# Antibody Fv variants against the GA-binding protein alpha PNT domain

The target is the PNT domain of human GA-binding protein alpha chain.

Target sequence: AALEGYRKEQERLGIPYDPIQWSTDQVLHWVVWVMKEFSMTDIDLTTLNISGRELCSLNQEDFFQRVPRGEILWSHLELLRKYV

Starting Fv, numbered sequentially along each chain: VH: QITLKESGPTLVKPTQTLTLTCTFSGFSLSADPGAVSWIRQPPGKALEWLASIFLTDYEVYNPSLKSRLTVTKDTSKNQVVLTMTNMDPVDTATYYCARMKGLRFAYWGQGTLVTVSS VL: DIQMTQSPSSLSTSVGDRVTITCRASQDISNSLAWYQQKPGKAPKLLIYDATTLQSGVASRFSGSGSGTDFTFTISSLQPEDVATYFCQQSRSFPLTFGQGTKLEIK

All structures and binding outcomes below come from computational prediction, and none has been measured.

## Heavy-chain A31T and F54W

Together, A31T in CDR-H1 and F54W in CDR-H2 are expected to help binding, so this variant becomes the incumbent, the design on which further changes are built. Heavy-chain Thr31 only grazes target Leu13, as alanine did. Heavy-chain Trp54 keeps phenylalanine's contact with target Leu45, while neighbouring Leu55 loses its packing against target His29. The larger indole may cover the hydrophobic surface better, but neither change can be credited separately.

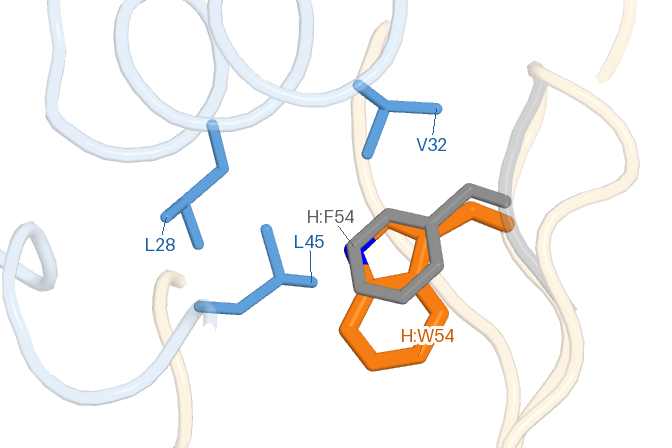
Heavy-chain F54W near target Leu28, Val32 and Leu45, with the old side chain gray, the new one orange and target residues blue. These views use one predicted model apiece and draw its polar contacts as dashes; only those that persist from model to model count as bonds in the text.

## Heavy-chain S30V

S30V in CDR-H1 is expected to make little difference, and the incumbent stays. Serine and valine both just brush target Arg12 and Leu13, so the added hydrophobic surface probably has little to bury itself against.

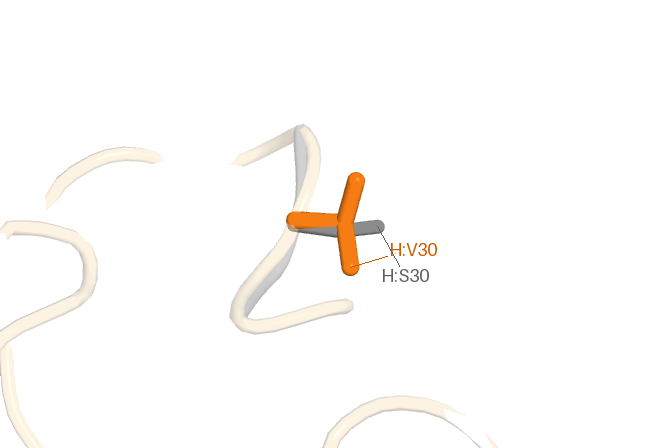
Heavy-chain S30V, with no target residue near enough to be drawn.

## Heavy-chain K101R

No real effect is expected from K101R in CDR-H3, so lysine remains. Either positive side chain forms a salt bridge with target Asp25. Elsewhere, light-chain Ser91 gains a hydrogen bond to target Asn49, and heavy-chain Thr56 stops packing against target His29.

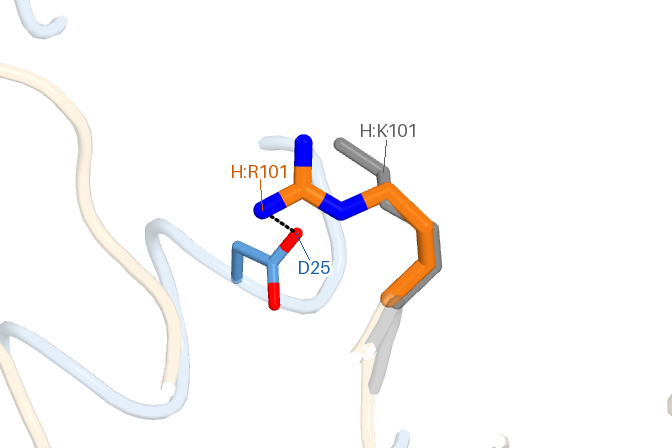
Heavy-chain K101R beside target Asp25.

## Light-chain F94N

F94N in CDR-L3 is expected to hurt badly and is dropped. The phenyl ring rests against target Thr46, whereas asparagine hardly reaches target Asp44 and Thr46. Among other shifts, the backbone hydrogen bond to target Asn49 passes from heavy-chain Leu103 to Gly102. A small polar amide is probably a poor substitute for the ring's packing surface.

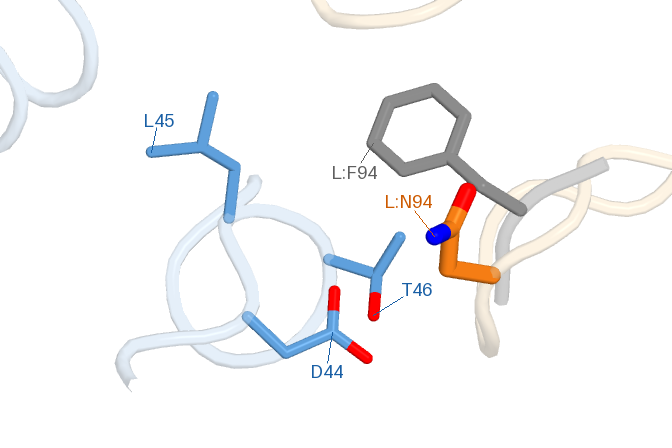
Light-chain F94N with target Asp44, Leu45 and Thr46.

## Heavy-chain P33F

In CDR-H1, P33F is expected to hurt a great deal, so proline stays. Proline lies against target Asp25 and His29; phenylalanine instead spreads over target Leu13, Ile15, Gln26 and His29. Meanwhile, heavy-chain Lys101 loses its salt bridge to target Asp25, and heavy-chain Leu55 shifts from target Leu13 to His29. The ring seems to gain its wider reach by disturbing its neighbours.

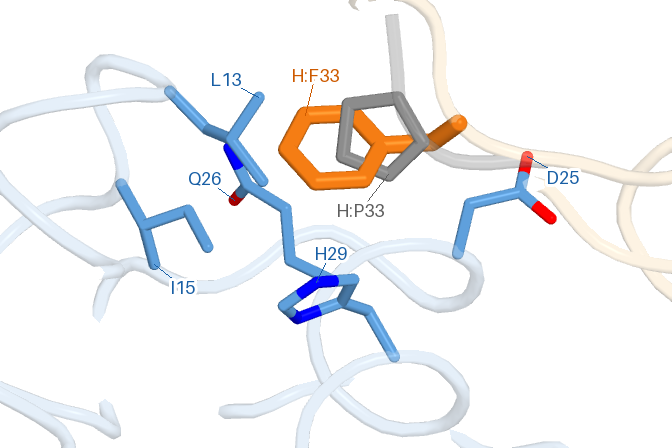
Heavy-chain P33F among target Leu13, Ile15, Asp25, Gln26 and His29.

## Heavy-chain P33V with light-chain F94Y

This pair is expected to hurt severely, and neither change is kept. Heavy-chain Val33 retains proline's partners and adds target Gln26, while light-chain Tyr94 still rests on target Thr46. Heavy-chain Trp54 gains target Leu28, and heavy-chain Thr56 loses target His29. These modest shifts do not explain so large a penalty.

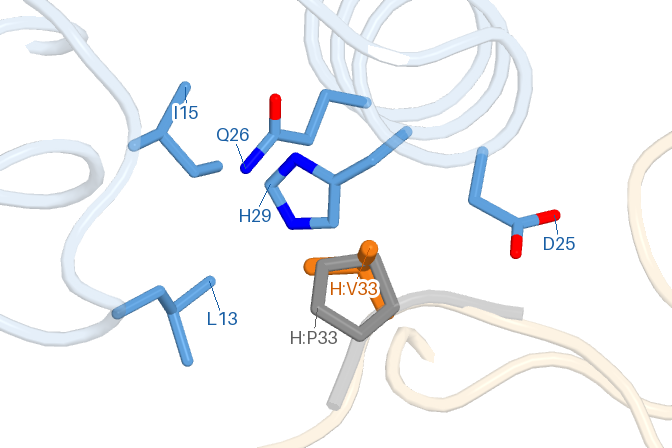
Heavy-chain P33V with target Leu13, Ile15, Asp25, Gln26 and His29.

## Heavy-chain S30Y, P33L and M100N with light-chain S93N

The four changes are expected to hurt greatly, leaving the incumbent in place. Heavy-chain Tyr30 gains packing and a backbone hydrogen bond with target Arg12, and heavy-chain Leu33 adds target Leu13, Ile15 and Gln26 to proline's contacts. Both new asparagines, in CDR-H3 and CDR-L3, stay peripheral. Heavy-chain Leu103, however, loses its backbone hydrogen bond to target Asn49. Extra bulk in CDR-H1 may alter how the Fv sits, though no single cause is isolated.

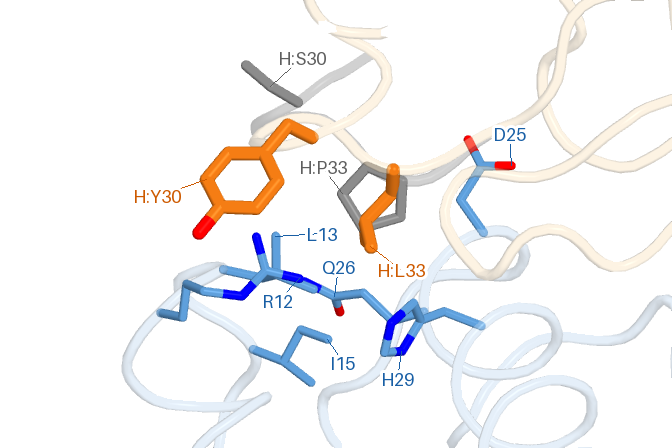
Heavy-chain P33L and S30Y with target Arg12, Leu13, Ile15, Asp25, Gln26 and His29.

## Heavy-chain S30E and L55S

Combining S30E with L55S is expected to hurt markedly, and the variant is set aside. Heavy-chain Glu30 gains a backbone hydrogen bond to target Arg12. In CDR-H2, Ser55 gives up leucine's packing against target Leu13 and merely skims target His29, while adjacent Thr56 loses its backbone hydrogen bond to target Lys36. A loosened CDR-H2 is one plausible explanation.

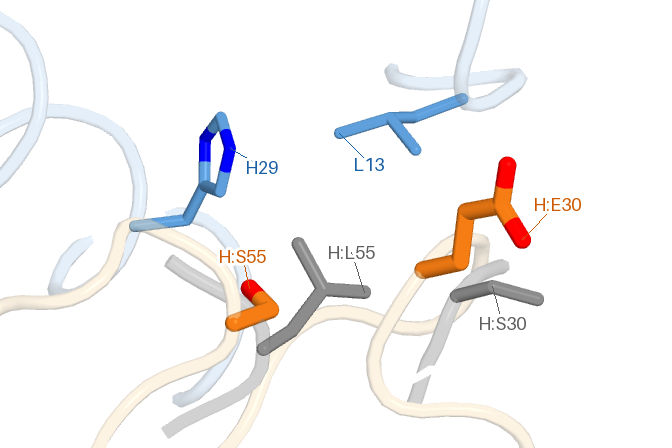
Heavy-chain S30E and L55S with target Leu13 and His29.

## Heavy-chain T31A, P33V, W54Y and V60T

This set is expected to hurt substantially, so the incumbent holds. Heavy-chain Val33 adds target Ile15 and Gln26, and heavy-chain Tyr54 reaches target Val32 as well as Leu45. Heavy-chain Ala31 remains marginal, and position 60 still has no stable contact. Despite several gains, heavy-chain Leu103 again loses its backbone bond to target Asn49, and heavy-chain Thr56 leaves target His29. Those losses may contribute, but the contacts do not single out a culprit.

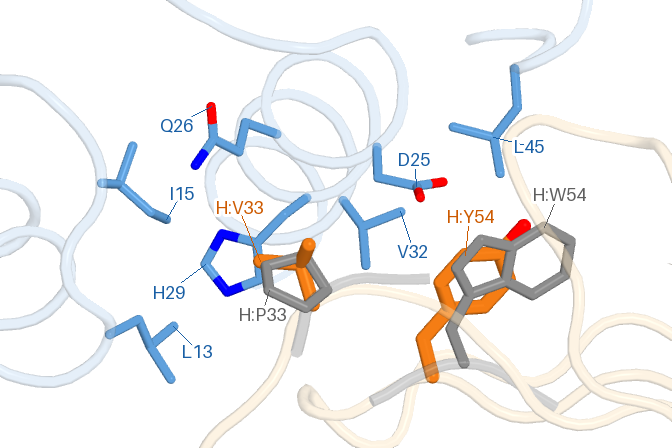
Heavy-chain P33V and W54Y with target residues including Ile15, Asp25, His29, Val32 and Leu45.

## Heavy-chain T56Y, M100N and L103Y with light-chain S93Y

These changes are expected to hurt badly and are discarded. The variant cannot be placed reliably on the target, so its contacts are unknown. In the incumbent, heavy-chain Thr56 sits against target His29 and Val32, and heavy-chain Leu103 against target Leu28, Thr46 and Asn49. Tyrosine may be too large for one or both sites.

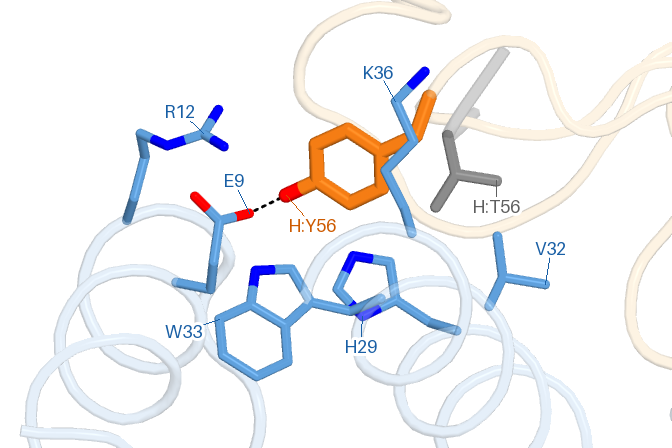
Heavy-chain T56Y with target Glu9, Arg12, His29, Val32, Trp33 and Lys36.

## Heavy-chain L55S, T56L, K101R and R104Y

This combination is expected to help, and all four changes enter the incumbent. Heavy-chain Leu56 preserves threonine's contacts with target His29 and Val32 and its backbone hydrogen bond to target Lys36, and adds packing against target Trp33 and Lys36. Leucine plausibly suits this helix face, which offers aromatic rings and the aliphatic stem of a lysine.

Heavy-chain Ser55 gives up target Leu13, heavy-chain Arg101 makes no salt bridge to target Asp25, and heavy-chain Tyr104 edges up to target Asn49, where arginine had no lasting contact. Heavy-chain Pro33 also picks up target Ile15 and Gln26. Unlike the earlier L55S variant, this one keeps the backbone bond to target Lys36, so Leu56 may hold the loop in place, although its contribution is not isolated.

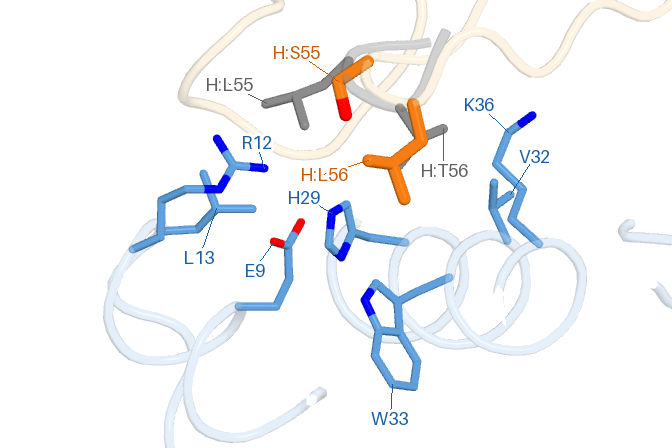
Heavy-chain T56L and L55S with target residues including Leu13, His29, Val32, Trp33 and Lys36.

## Heavy-chain S30E

Alone, S30E is expected to be neutral and is not adopted. Heavy-chain Ser30 now makes a backbone hydrogen bond to target Arg12, and glutamate keeps it without adding a salt bridge. This suggests that L55S caused the earlier S30E/L55S penalty, though the surrounding sequence has since changed.

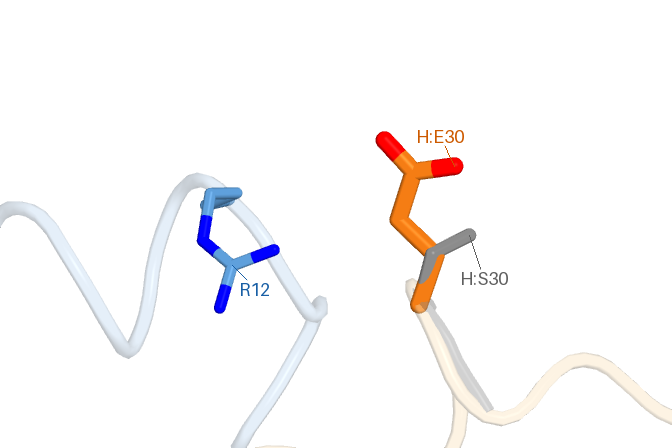
Heavy-chain S30E beside target Arg12.

## Heavy-chain W54L and Y58F

Predicted binding hardly moves with W54L and Y58F in CDR-H2, and the incumbent stands. Heavy-chain Phe58 covers target Val32, Met35 and Leu45 just as tyrosine does, suggesting that the hydroxyl is dispensable. Heavy-chain Leu54 trades tryptophan's packing for glancing contact with target Val32 and Leu45. A new salt bridge from heavy-chain Arg99 to target Asp25 may compensate, although heavy-chain Asp32 also approaches that like charge.

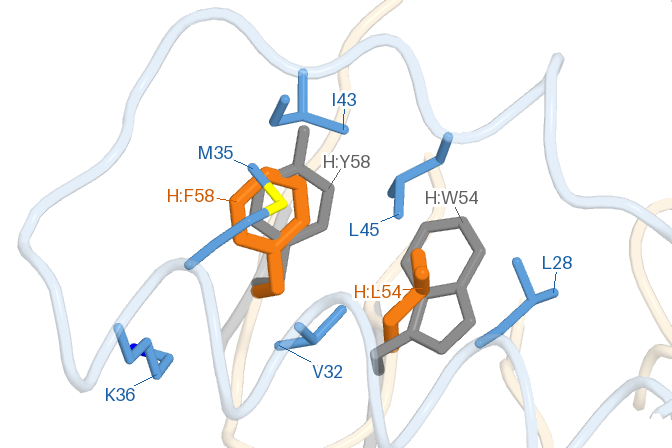
Heavy-chain Y58F and W54L with target Leu28, Val32, Met35, Lys36, Ile43 and Leu45.

## Heavy-chain L56W and Y58W with light-chain S91L and F94H

Together these are expected to hurt severely, and none is retained. No dependable binding geometry emerges. The changes replace the packing residues heavy-chain Leu56, heavy-chain Tyr58 and light-chain Phe94, along with light-chain Ser91, which hydrogen bonds to target Asn49. Crowding by the tryptophans is plausible, but the light-chain changes could matter as much.

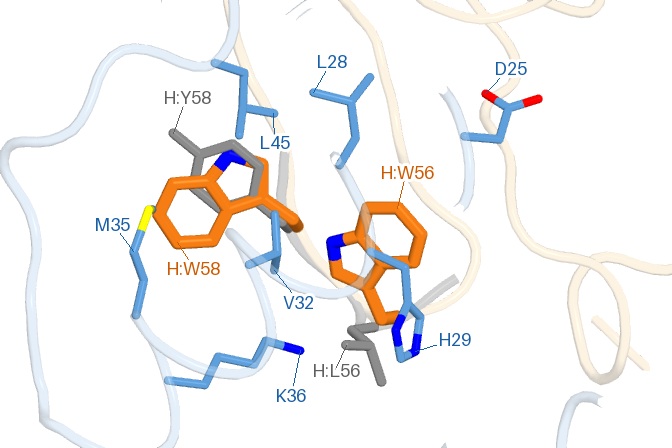
Heavy-chain L56W and Y58W with target residues including His29, Val32, Met35, Lys36 and Leu45.

## Light-chain R92G

R92G in CDR-L3 is expected to help slightly and joins the incumbent. The backbone hydrogen bond to target Thr46 survives removal of the side chain. Heavy-chain Tyr104 replaces light-chain Ser91 as a hydrogen-bond partner of target Asn49. Glycine may let the loop settle a little more comfortably.

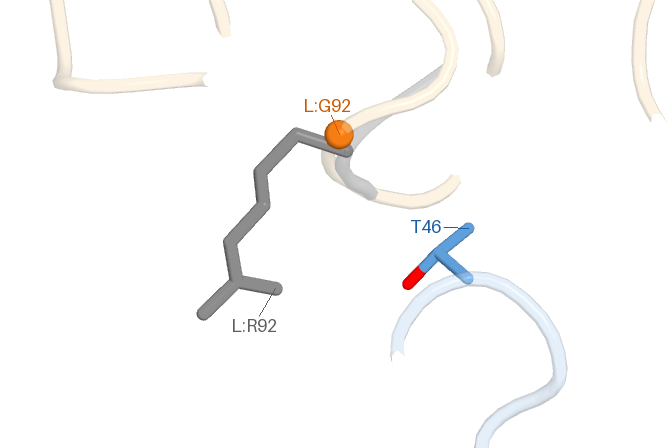
Light-chain R92G beside target Thr46.

## Heavy-chain S30A, P33V, E59I and Y104R

Little net effect is expected from these four changes, so the incumbent is unchanged. Heavy-chain Ala30 loses the backbone bond to target Arg12, heavy-chain Arg104 loses the hydrogen bond to target Asn49, and heavy-chain position 59 stays off the interface. Heavy-chain Val33 exchanges target Ile15 for Leu13. A salt bridge from heavy-chain Arg101 to target Asp25 may offset the losses. Valine at position 33 thus appears tolerable in some sequence contexts.

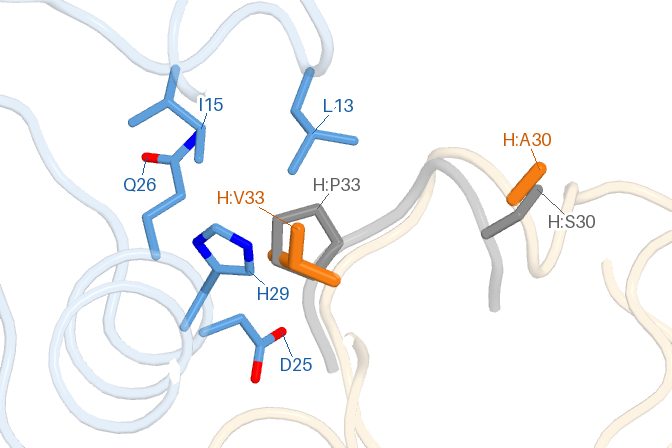
Heavy-chain P33V and S30A with target Leu13, Ile15, Asp25, Gln26 and His29.

## Heavy-chain S30Q

S30Q is expected neither to help nor to hurt, and serine stays. Glutamine preserves the backbone hydrogen bond to target Arg12. Light-chain Phe94 loses its packing against target Leu45 at no evident cost.

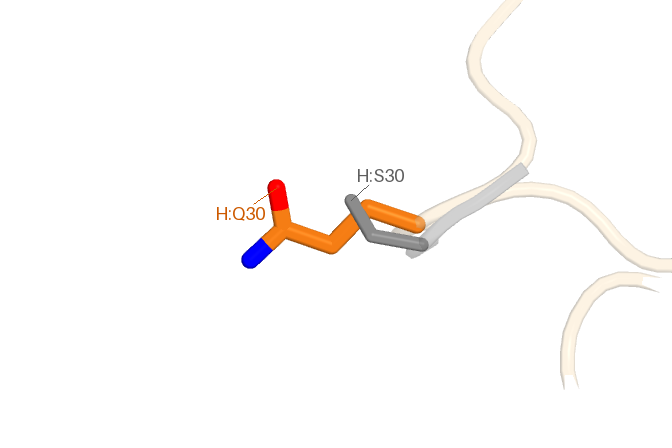
Heavy-chain S30Q, with no target residue within drawing distance.

## The final design and what the predictions favor

The best design is the incumbent established by light-chain R92G, which also carries heavy-chain A31T, F54W, L55S, T56L, K101R and R104Y. It is predicted to bind far better than the starting Fv, with a confidently modelled interface.

Final Fv: VH: QITLKESGPTLVKPTQTLTLTCTFSGFSLSTDPGAVSWIRQPPGKALEWLASIWSLDYEVYNPSLKSRLTVTKDTSKNQVVLTMTNMDPVDTATYYCARMRGLYFAYWGQGTLVTVSS VL: DIQMTQSPSSLSTSVGDRVTITCRASQDISNSLAWYQQKPGKAPKLLIYDATTLQSGVASRFSGSGSGTDFTFTISSLQPEDVATYFCQQSGSFPLTFGQGTKLEIK

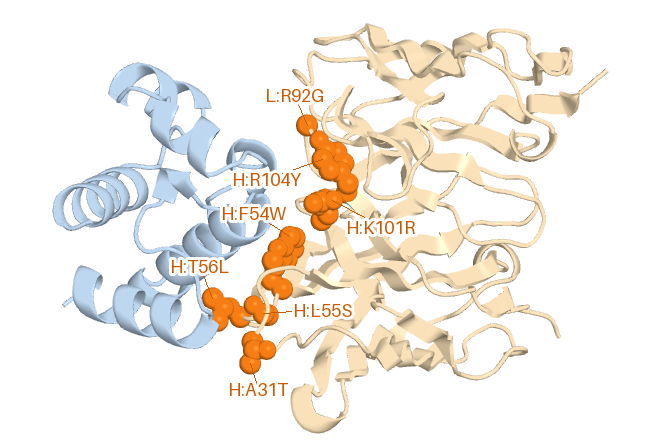
The final complex, with the target pale blue, the binder pale orange and side chains that differ from the start shown as orange spheres.

The predictions favor hydrophobic side chains of fitting size at the center of the site. Heavy-chain Leu56 lies along target His29, Val32, Trp33 and Lys36, and heavy-chain Leu103 meets target Leu28, Leu45, Thr46 and Asn49. Heavy-chain Trp54 and Tyr58 cover the patch around target Leu45, where a leucine and phenylalanine pair does about as well. The clearest single-change evidence supports an aromatic Phe94 in the light chain, against target Thr46, and a compact Pro33 in the heavy chain, against target Asp25 and His29.

The favored polar contacts are mostly backbone hydrogen bonds: heavy-chain Leu56, Gly102 and Leu103 to target Lys36, Asp25 and Asn49 respectively, and light-chain Gly92 to target Thr46. Heavy-chain position 30 accepts varied side chains, and a salt bridge to target Asp25 appears optional.

The predictions disfavor a bulky ring at heavy-chain 33, a small polar residue at light-chain 94, and combinations that put large aromatics at heavy-chain 56 together with enlarged side chains at 58 or 103. Additional contacts alone are a poor guide, since several variants touch more of this target and are still expected to bind much worse.